The target is a DUF3599 family protein, possibly a single domain of it.

Target sequence: MSFQLPPIPEAILNTEVTITSNSGCDDFGNLLPDAINKSMFRYEFEKLVNKTQEGLNIRYIVNLFCNKLNFVVSEGDNVSFVIPDYCLIKGVVQSVSFPPNPDGSIHHFEIVVGEVTEHEL

Starting minibinder sequence: GPKDLSDEEFARLAAAVMQGEVPKNEEVADVLIRWLDKRGYKLYRLIARAARRILEEIDDPDERRAALRRELEPKRPLV

Here is the predicted structure of the unmutated complex.
Amino acid sequence: MSFQLPPIPEAILNTEVTITSNSGCDDFGNLLPDAINKSMFRYEFEKLVNKTQEGLNIRYIVNLFCNKLNFVVSEGDNVSFVIPDYCLIKGVVQSVSFPPNPDGSIHHFEIVVGEVTEHEL
Amino acid sequence: GPKDLSDEEFARLAAAVMQGEVPKNEEVADVLIRWLDKRGYKLYRLIARAARRILEEIDDPDERRAALRRELEPKRPLV
């Protein structure tokens, strides 16, 4: 008998993240407006260390976690969110994954946001 | 022992950690982390590793619980 891991507690999905997708053009070449979607996520910074000839190159990415997405998130989408009393974070989606439950259904979503930048509020 | 826990018991422990409950001891935390590694649940593993550090660094149960709950709050980038 398979088991299920309970969902990520809603209490820790406590940051509103804005994801903006370039919609491109319609069949007639007219620019479509960007799609702007918002959802609650947990974010975690991740330190990436690359070895170069000049030493270690240290960069930060952000991992976003949530239980459900009501819109498509794709590589290249723009991500922004506010850390209160600190800064605005911006980055670009590098990957989306959806780790499964034992029965093969989606348990949750994980979005990797590339090297992020900090902006003044 | 901790290595004899069922998948259902591990799932319950993982859920508890995500709610700010610190594992009983370092051995339980270590086995939970290994169980989570096999599943690729990155967030659960990150929080379980934080709980493992808390068990090592803090002795008082109430301070441990407070520390883990701080880990579950939104974070600033590492300094």

All structures here are computed, and every effect on binding is judged from the modelled interfaces rather than measured.

Trial 1. What does Y41Q/R76M, in two of the binder's loops, do to the starting design?

Result: Predicted affinity is about the same, so the starting design remains the current lead. Binder Tyr41 packs against target Leu5, Pro99, His107 and His108 and hydrogen-bonds to the Pro100 backbone, whereas glutamine reaches only Leu5. Met76 keeps arginine's contact with target Tyr86 and adds Ile83, so a loss and a gain may cancel.

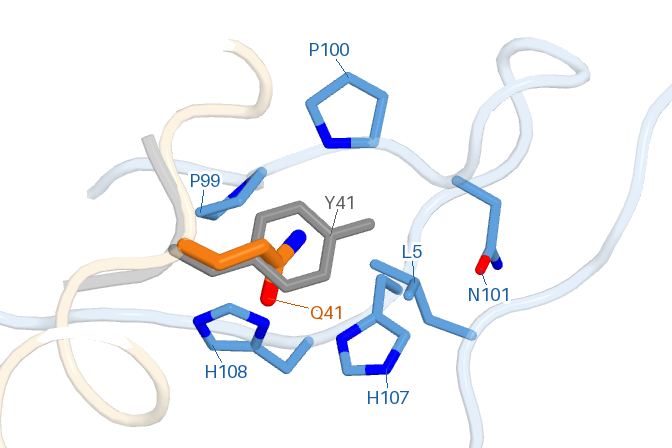
Y41Q near target Leu5, Pro99, His107 and His108, with the old side chain gray, the new one orange and target residues blue. These views use one predicted model apiece and draw its polar contacts as dashes; the text follows the consensus of the predictions, so the two can differ.

Trial 2. How does L46I, in the binder's third helix, fare?

Result: The modelled interface improves, and this design becomes the current lead. Both side chains pack against target Glu44, so the contacts do not explain the gain. Isoleucine branches closer to the backbone and may fit the surface more snugly.

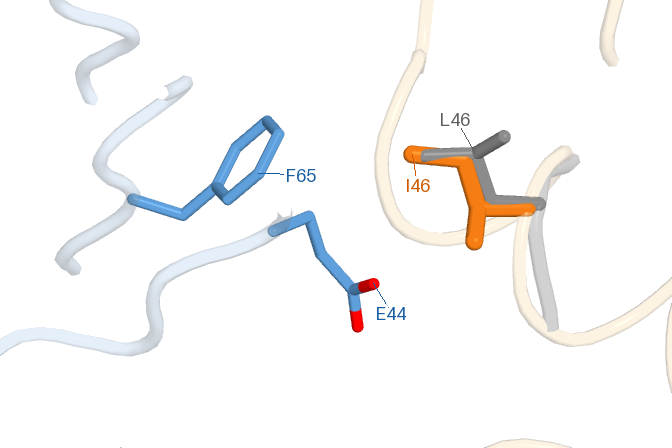
L46I beside target Glu44 and Phe65.

Trial 3. What happens when Y44F removes a hydroxyl from the same helix?

Result: No appreciable change in affinity is expected, and the replacement is not kept. Binder Tyr44 packs against target Leu5, Ile8 and His107 and hydrogen-bonds to the backbone of Pro6 and Ile8. Phenylalanine gives up those bonds and trades Leu5 for Pro6, suggesting that the ring matters more than the hydroxyl.

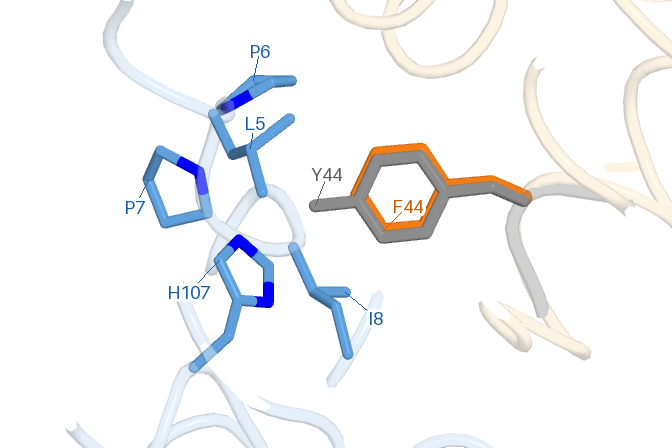
Y44F among target Leu5, Pro6, Ile8 and His107.

Trial 4. What comes of changing charges in two binder loops with Y41K/K75D?

Result: The pair is predicted to destabilize the complex and is dropped. Lys41 retains tyrosine's contacts, but Asp75 loses the packing and salt bridge that Lys75 makes with target Glu44. Putting an acid near that glutamate may be costly, though either replacement could be responsible.

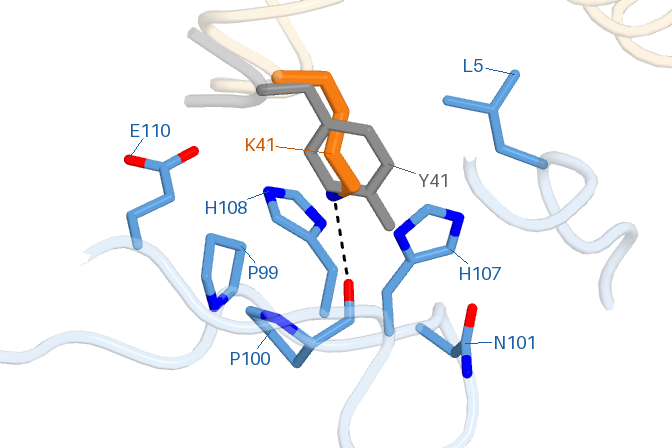
Y41K near target Leu5, Pro99, Pro100, His107 and His108.

Trial 5. How does the complex respond to M18I/Y44S, in the binder's first and third helices?

Result: The modelled interface deteriorates sharply, and the current lead stands. In the lead, binder Met18 rests on target Pro9, and Tyr44 lies against Leu5, Ile8 and His107. The variant cannot be placed reliably, so its contacts are unknown. Losing a large ring from a hydrophobic site is a plausible cause, but M18I may contribute.

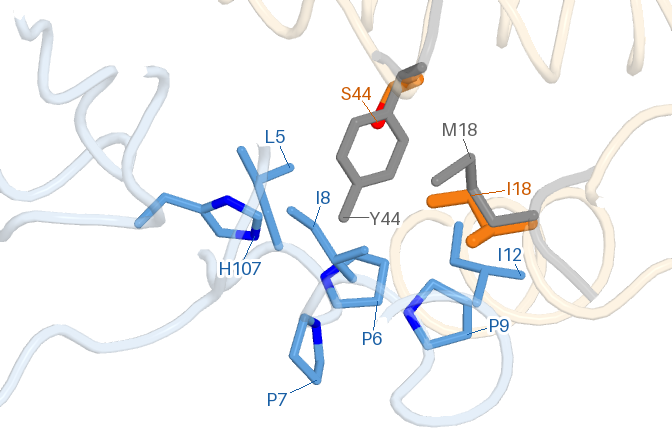
M18I/Y44S with target Leu5, Ile8, Pro9 and His107.

Trial 6. What is the effect of a smaller side chain in the third helix, I46A?

Result: This replacement is expected to reduce affinity, so Ile46 stays. Alanine loses steady contact with the target, although binder Lys42 picks up target Glu110. Leucine and isoleucine both reach target Glu44, which suggests that the position needs enough bulk to span the gap.

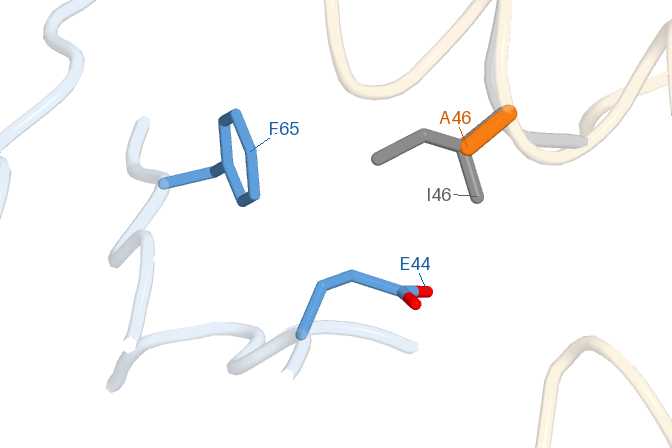
I46A beside target Glu44 and Phe65.

Trial 7. What does E73G do in the loop after the binder's fourth helix?

Result: Predicted stability is essentially unchanged, and the current lead is retained. Binder Glu73 hydrogen-bonds to target Arg42 through its backbone, which glycine can do too. The glutamate side chain therefore seems to add little.

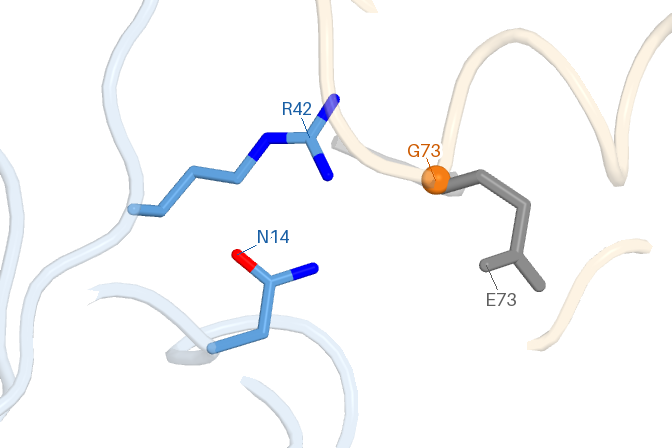
E73G near target Asn14 and Arg42.

Trial 8. What if two binder tyrosines lose their hydroxyls together, in Y41F/Y44F?

Result: The pair is predicted to stabilize the complex, giving a new current lead. Phe41 still packs against target Leu5, Pro99, His107 and His108, without the hydrogen bond to Pro100. Phe44 sits against target Pro6, Ile8 and His107. Since Y44F alone is neutral, the gain probably comes from Y41F or the combination. A partly buried hydroxyl must shed water, and its hydrogen bonds may not repay that cost here.

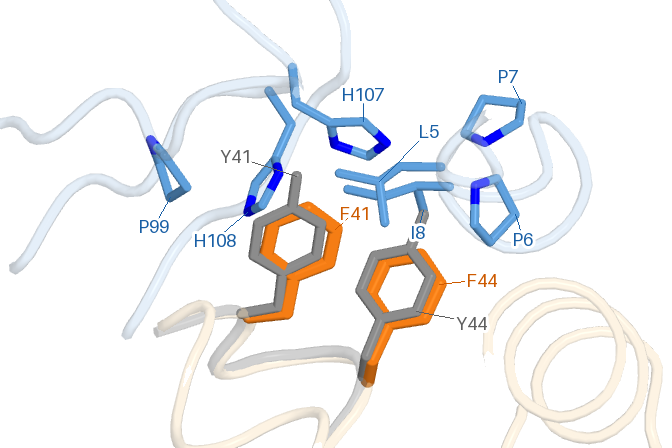
Y41F/Y44F among target Leu5, Pro6, Ile8, Pro99, His107 and His108.

Trial 9. How does F10L/E73F, in the binder's first helix and C-terminal loop, compare?

Result: Affinity is expected to rise, and both replacements join the current lead. Neither residue at binder position 10 touches the target steadily. Phe73 exchanges the backbone hydrogen bond to target Arg42 for packing on target Ala11 and Ile12. Nearby, binder Val79 gains target Phe45, while Lys75 loses a backbone bond to target Tyr43 but also its proximity to the like-charged Arg42. The new hydrophobic packing is a likely benefit, though F10L could act through the fold.

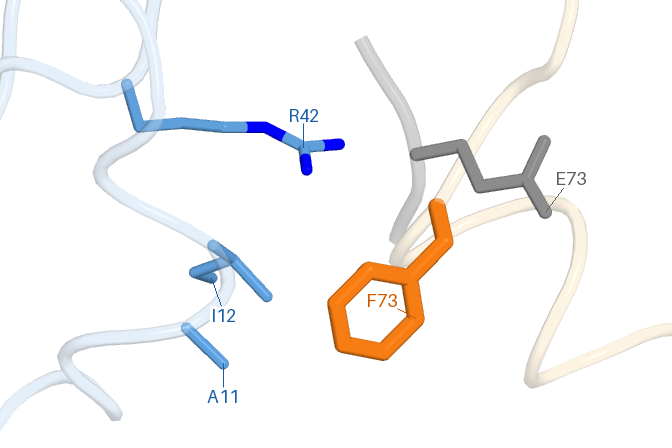
E73F with target Ala11, Ile12 and Arg42.

Trial 10. What follows from E71D/L72P at the end of the binder's fourth helix?

Result: A large loss of stability is predicted, and the pair is discarded. Both original residues make backbone hydrogen bonds to target Arg42, and Leu72 also packs on target Ile12. Asp71 forms a salt bridge with Arg42 instead, but Pro72 only grazes it, and binder Phe73 leaves target Ala11 and Ile12. Proline may distort the helix end, although its effect is not tested separately.

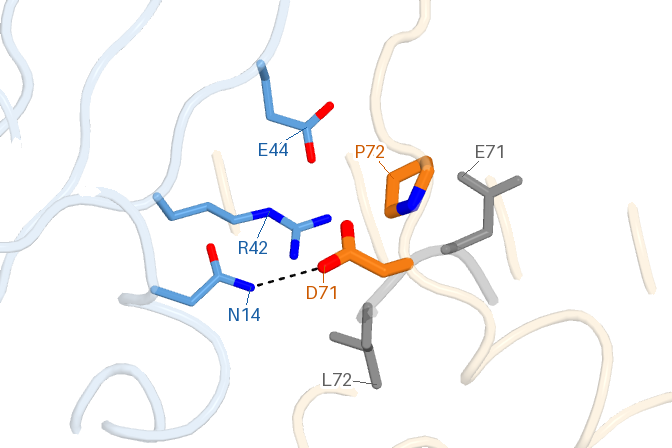
E71D/L72P near target Asn14, Arg42 and Glu44, with the old binder laid onto the new pose.

Trial 11. What does the nonpolar replacement D7V do in the first helix?

Result: The modelled interface deteriorates, so Asp7 is kept. Valine, like aspartate, touches target Phe3. Binder Ala11 gains that ring, but Trp35 and Arg39 lose it, suggesting that Phe3 shifts into a less favorable seat.

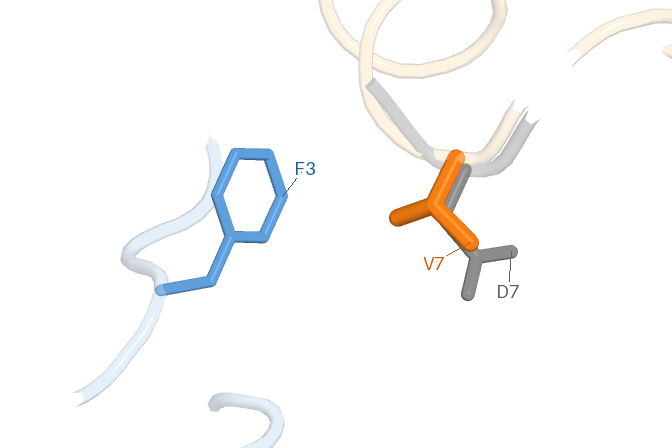
D7V beside target Phe3.

Trial 12. How does P2V, near the binder's N-terminus, turn out?

Result: Expected affinity hardly moves, and the current lead holds. Neither residue has a lasting contact with the target, which fits the neutral outcome.

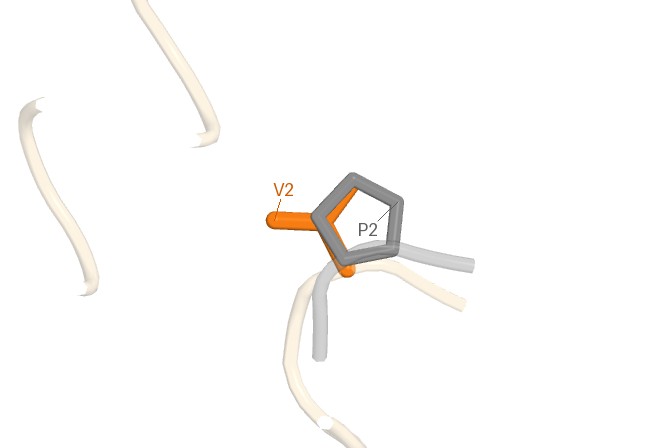
P2V, with no target residue close enough to be drawn.

Trial 13. What about L72M/P77T, in the binder's fourth helix and the loop beyond?

Result: These replacements are predicted to destabilize the complex and are not carried forward. Met72 keeps the backbone bond to target Arg42 but lacks leucine's packing on target Ile12. Thr77 touches target Ile83 as proline does, while binder Val79 loses target Phe45. Poorer packing at 72 or a looser tail could each account for the decline.

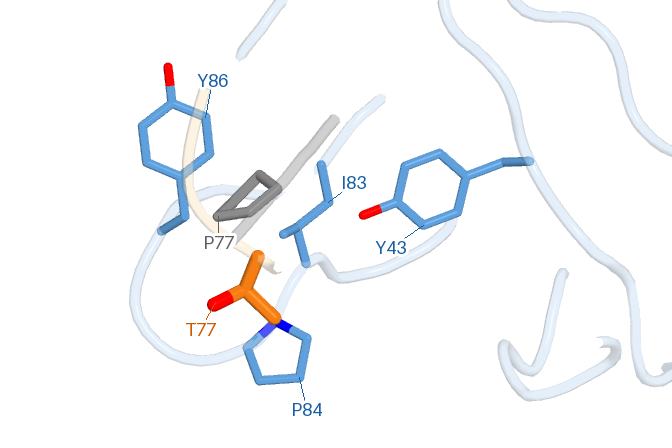
P77T near target Tyr43, Ile83 and Tyr86.

Trial 14. What happens with a large ring at the binder's last position, V79W?

Result: Predicted stability stays about level, and Val79 remains. Valine packs against target Phe45 and Tyr86, whereas tryptophan merely brushes target Tyr60. Binder Arg76 takes up contact with Tyr86, perhaps compensating.

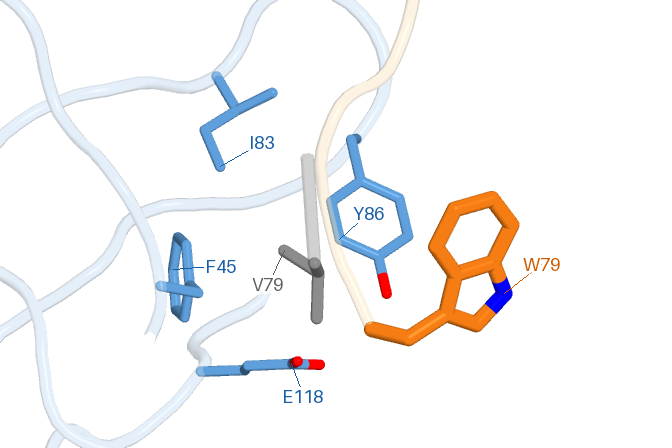
V79W with target Phe45, Ile83 and Tyr86.

Trial 15. How does A11L/F41Y, in the first helix and the loop before the third, affect the complex?

Result: The pair is expected to reduce affinity greatly and is set aside. Binder Ala11 only skims the target's N-terminal segment, while Leu11 packs on target Phe3 and Leu5. Tyr41 regains its hydrogen bond to target Pro100, and binder Phe44 trades target Ile8 for Leu5. Leucine may push that segment out of place, but the restored hydroxyl could share the blame.

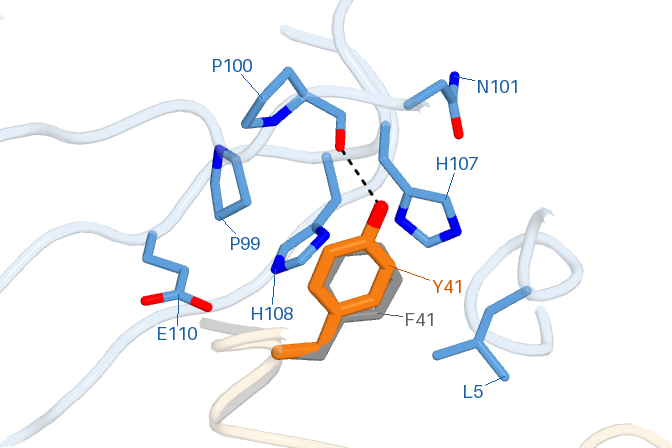
F41Y near target Leu5, Pro99, Pro100, His107 and His108.

Trial 16. What does M18L do in the first helix?

Result: Lower affinity is predicted, so Met18 stays. Leucine keeps methionine's contact with target Pro9 and adds Ile8, yet binder Phe44 loses target Pro6 and Val79 loses target Phe45. Methionine's flexible, unbranched chain may fit with less disturbance.

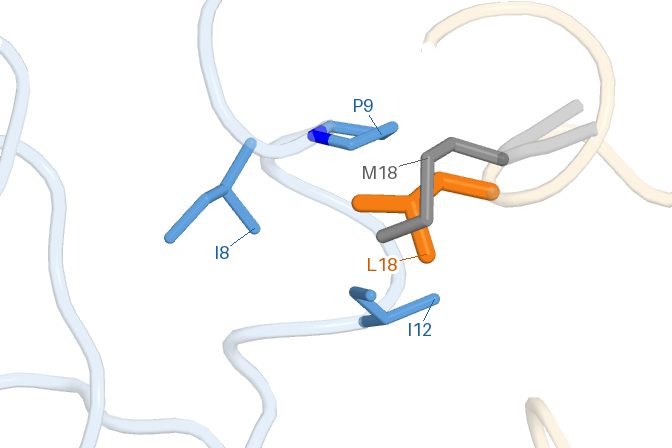
M18L beside target Ile8, Pro9 and Ile12.

Trial 17. What is the effect of A15I, in the same helix?

Result: The modelled interface deteriorates markedly, and the current lead is unchanged. Binder Ala15 rests against target Pro6, and isoleucine touches both Pro6 and Pro9. The added contact does not explain the decline, but a bulky, branched side chain may crowd these rigid prolines.

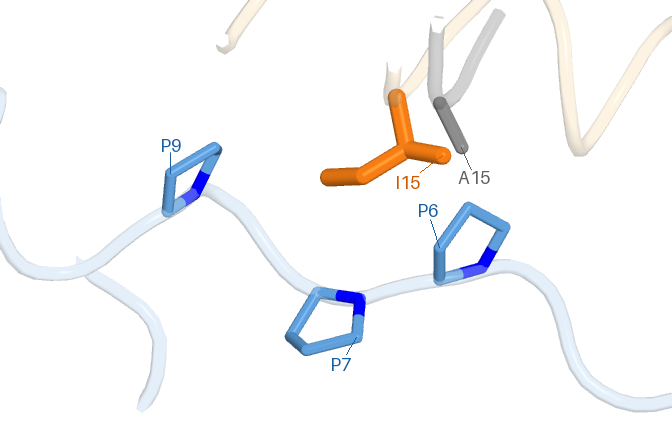
A15I beside target Pro6, Pro7 and Pro9.

The best design overall comes from trial 9 and carries F10L/Y41F/Y44F/L46I/E73F. Its interface is confidently modelled, and it is predicted to bind far better than the starting design.

Final sequence: GPKDLSDEELARLAAAVMQGEVPKNEEVADVLIRWLDKRGFKLFRIIARAARRILEEIDDPDERRAALRRELFPKRPLV

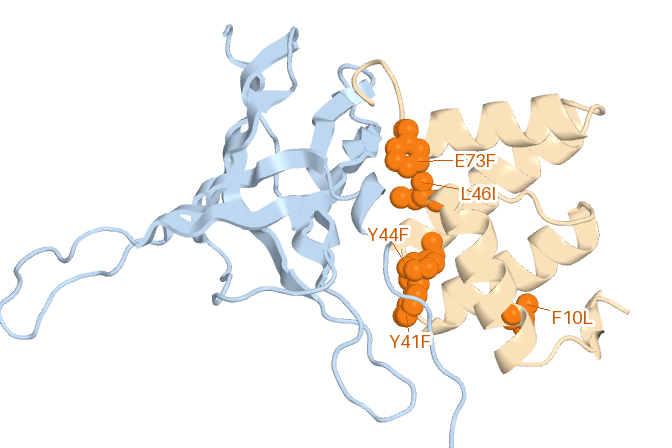
The whole final complex, with the target pale blue, the binder pale orange and the side chains that differ from the start as orange spheres.

The predictions favor a binder that cradles the target's N-terminal segment, from Phe3 to Ile12, with closely fitted, mostly nonpolar side chains. Phenylalanines at binder positions 41 and 44 together cover target Leu5, Pro6, Ile8, Pro99, His107 and His108, and they need no hydroxyls. Binder Asp7, Trp35 and Arg39 surround target Phe3, while a small Ala15 and a flexible Met18 suit the target's prolines. Binder Leu72 and Phe73 cover target Ile12.

On the target's strands, isoleucine is the best residue tried at binder position 46, against Glu44. Binder Lys42 and Leu43, which no trial varies, pack on target Phe65, and the backbone at binder positions 71 and 72 bonds to target Arg42. Binder positions 2 and 79 appear more tolerant.

The predictions argue against valine at binder position 7, isoleucine at 15, leucine at 18 and alanine at 46. Leucine at 11, serine at 44, proline or methionine at 72 and aspartate at 75 are also suspect, though each is tested only alongside another replacement. Extra contacts or hydrogen bonds are no guarantee of higher predicted affinity on this target, where fit seems to count for more.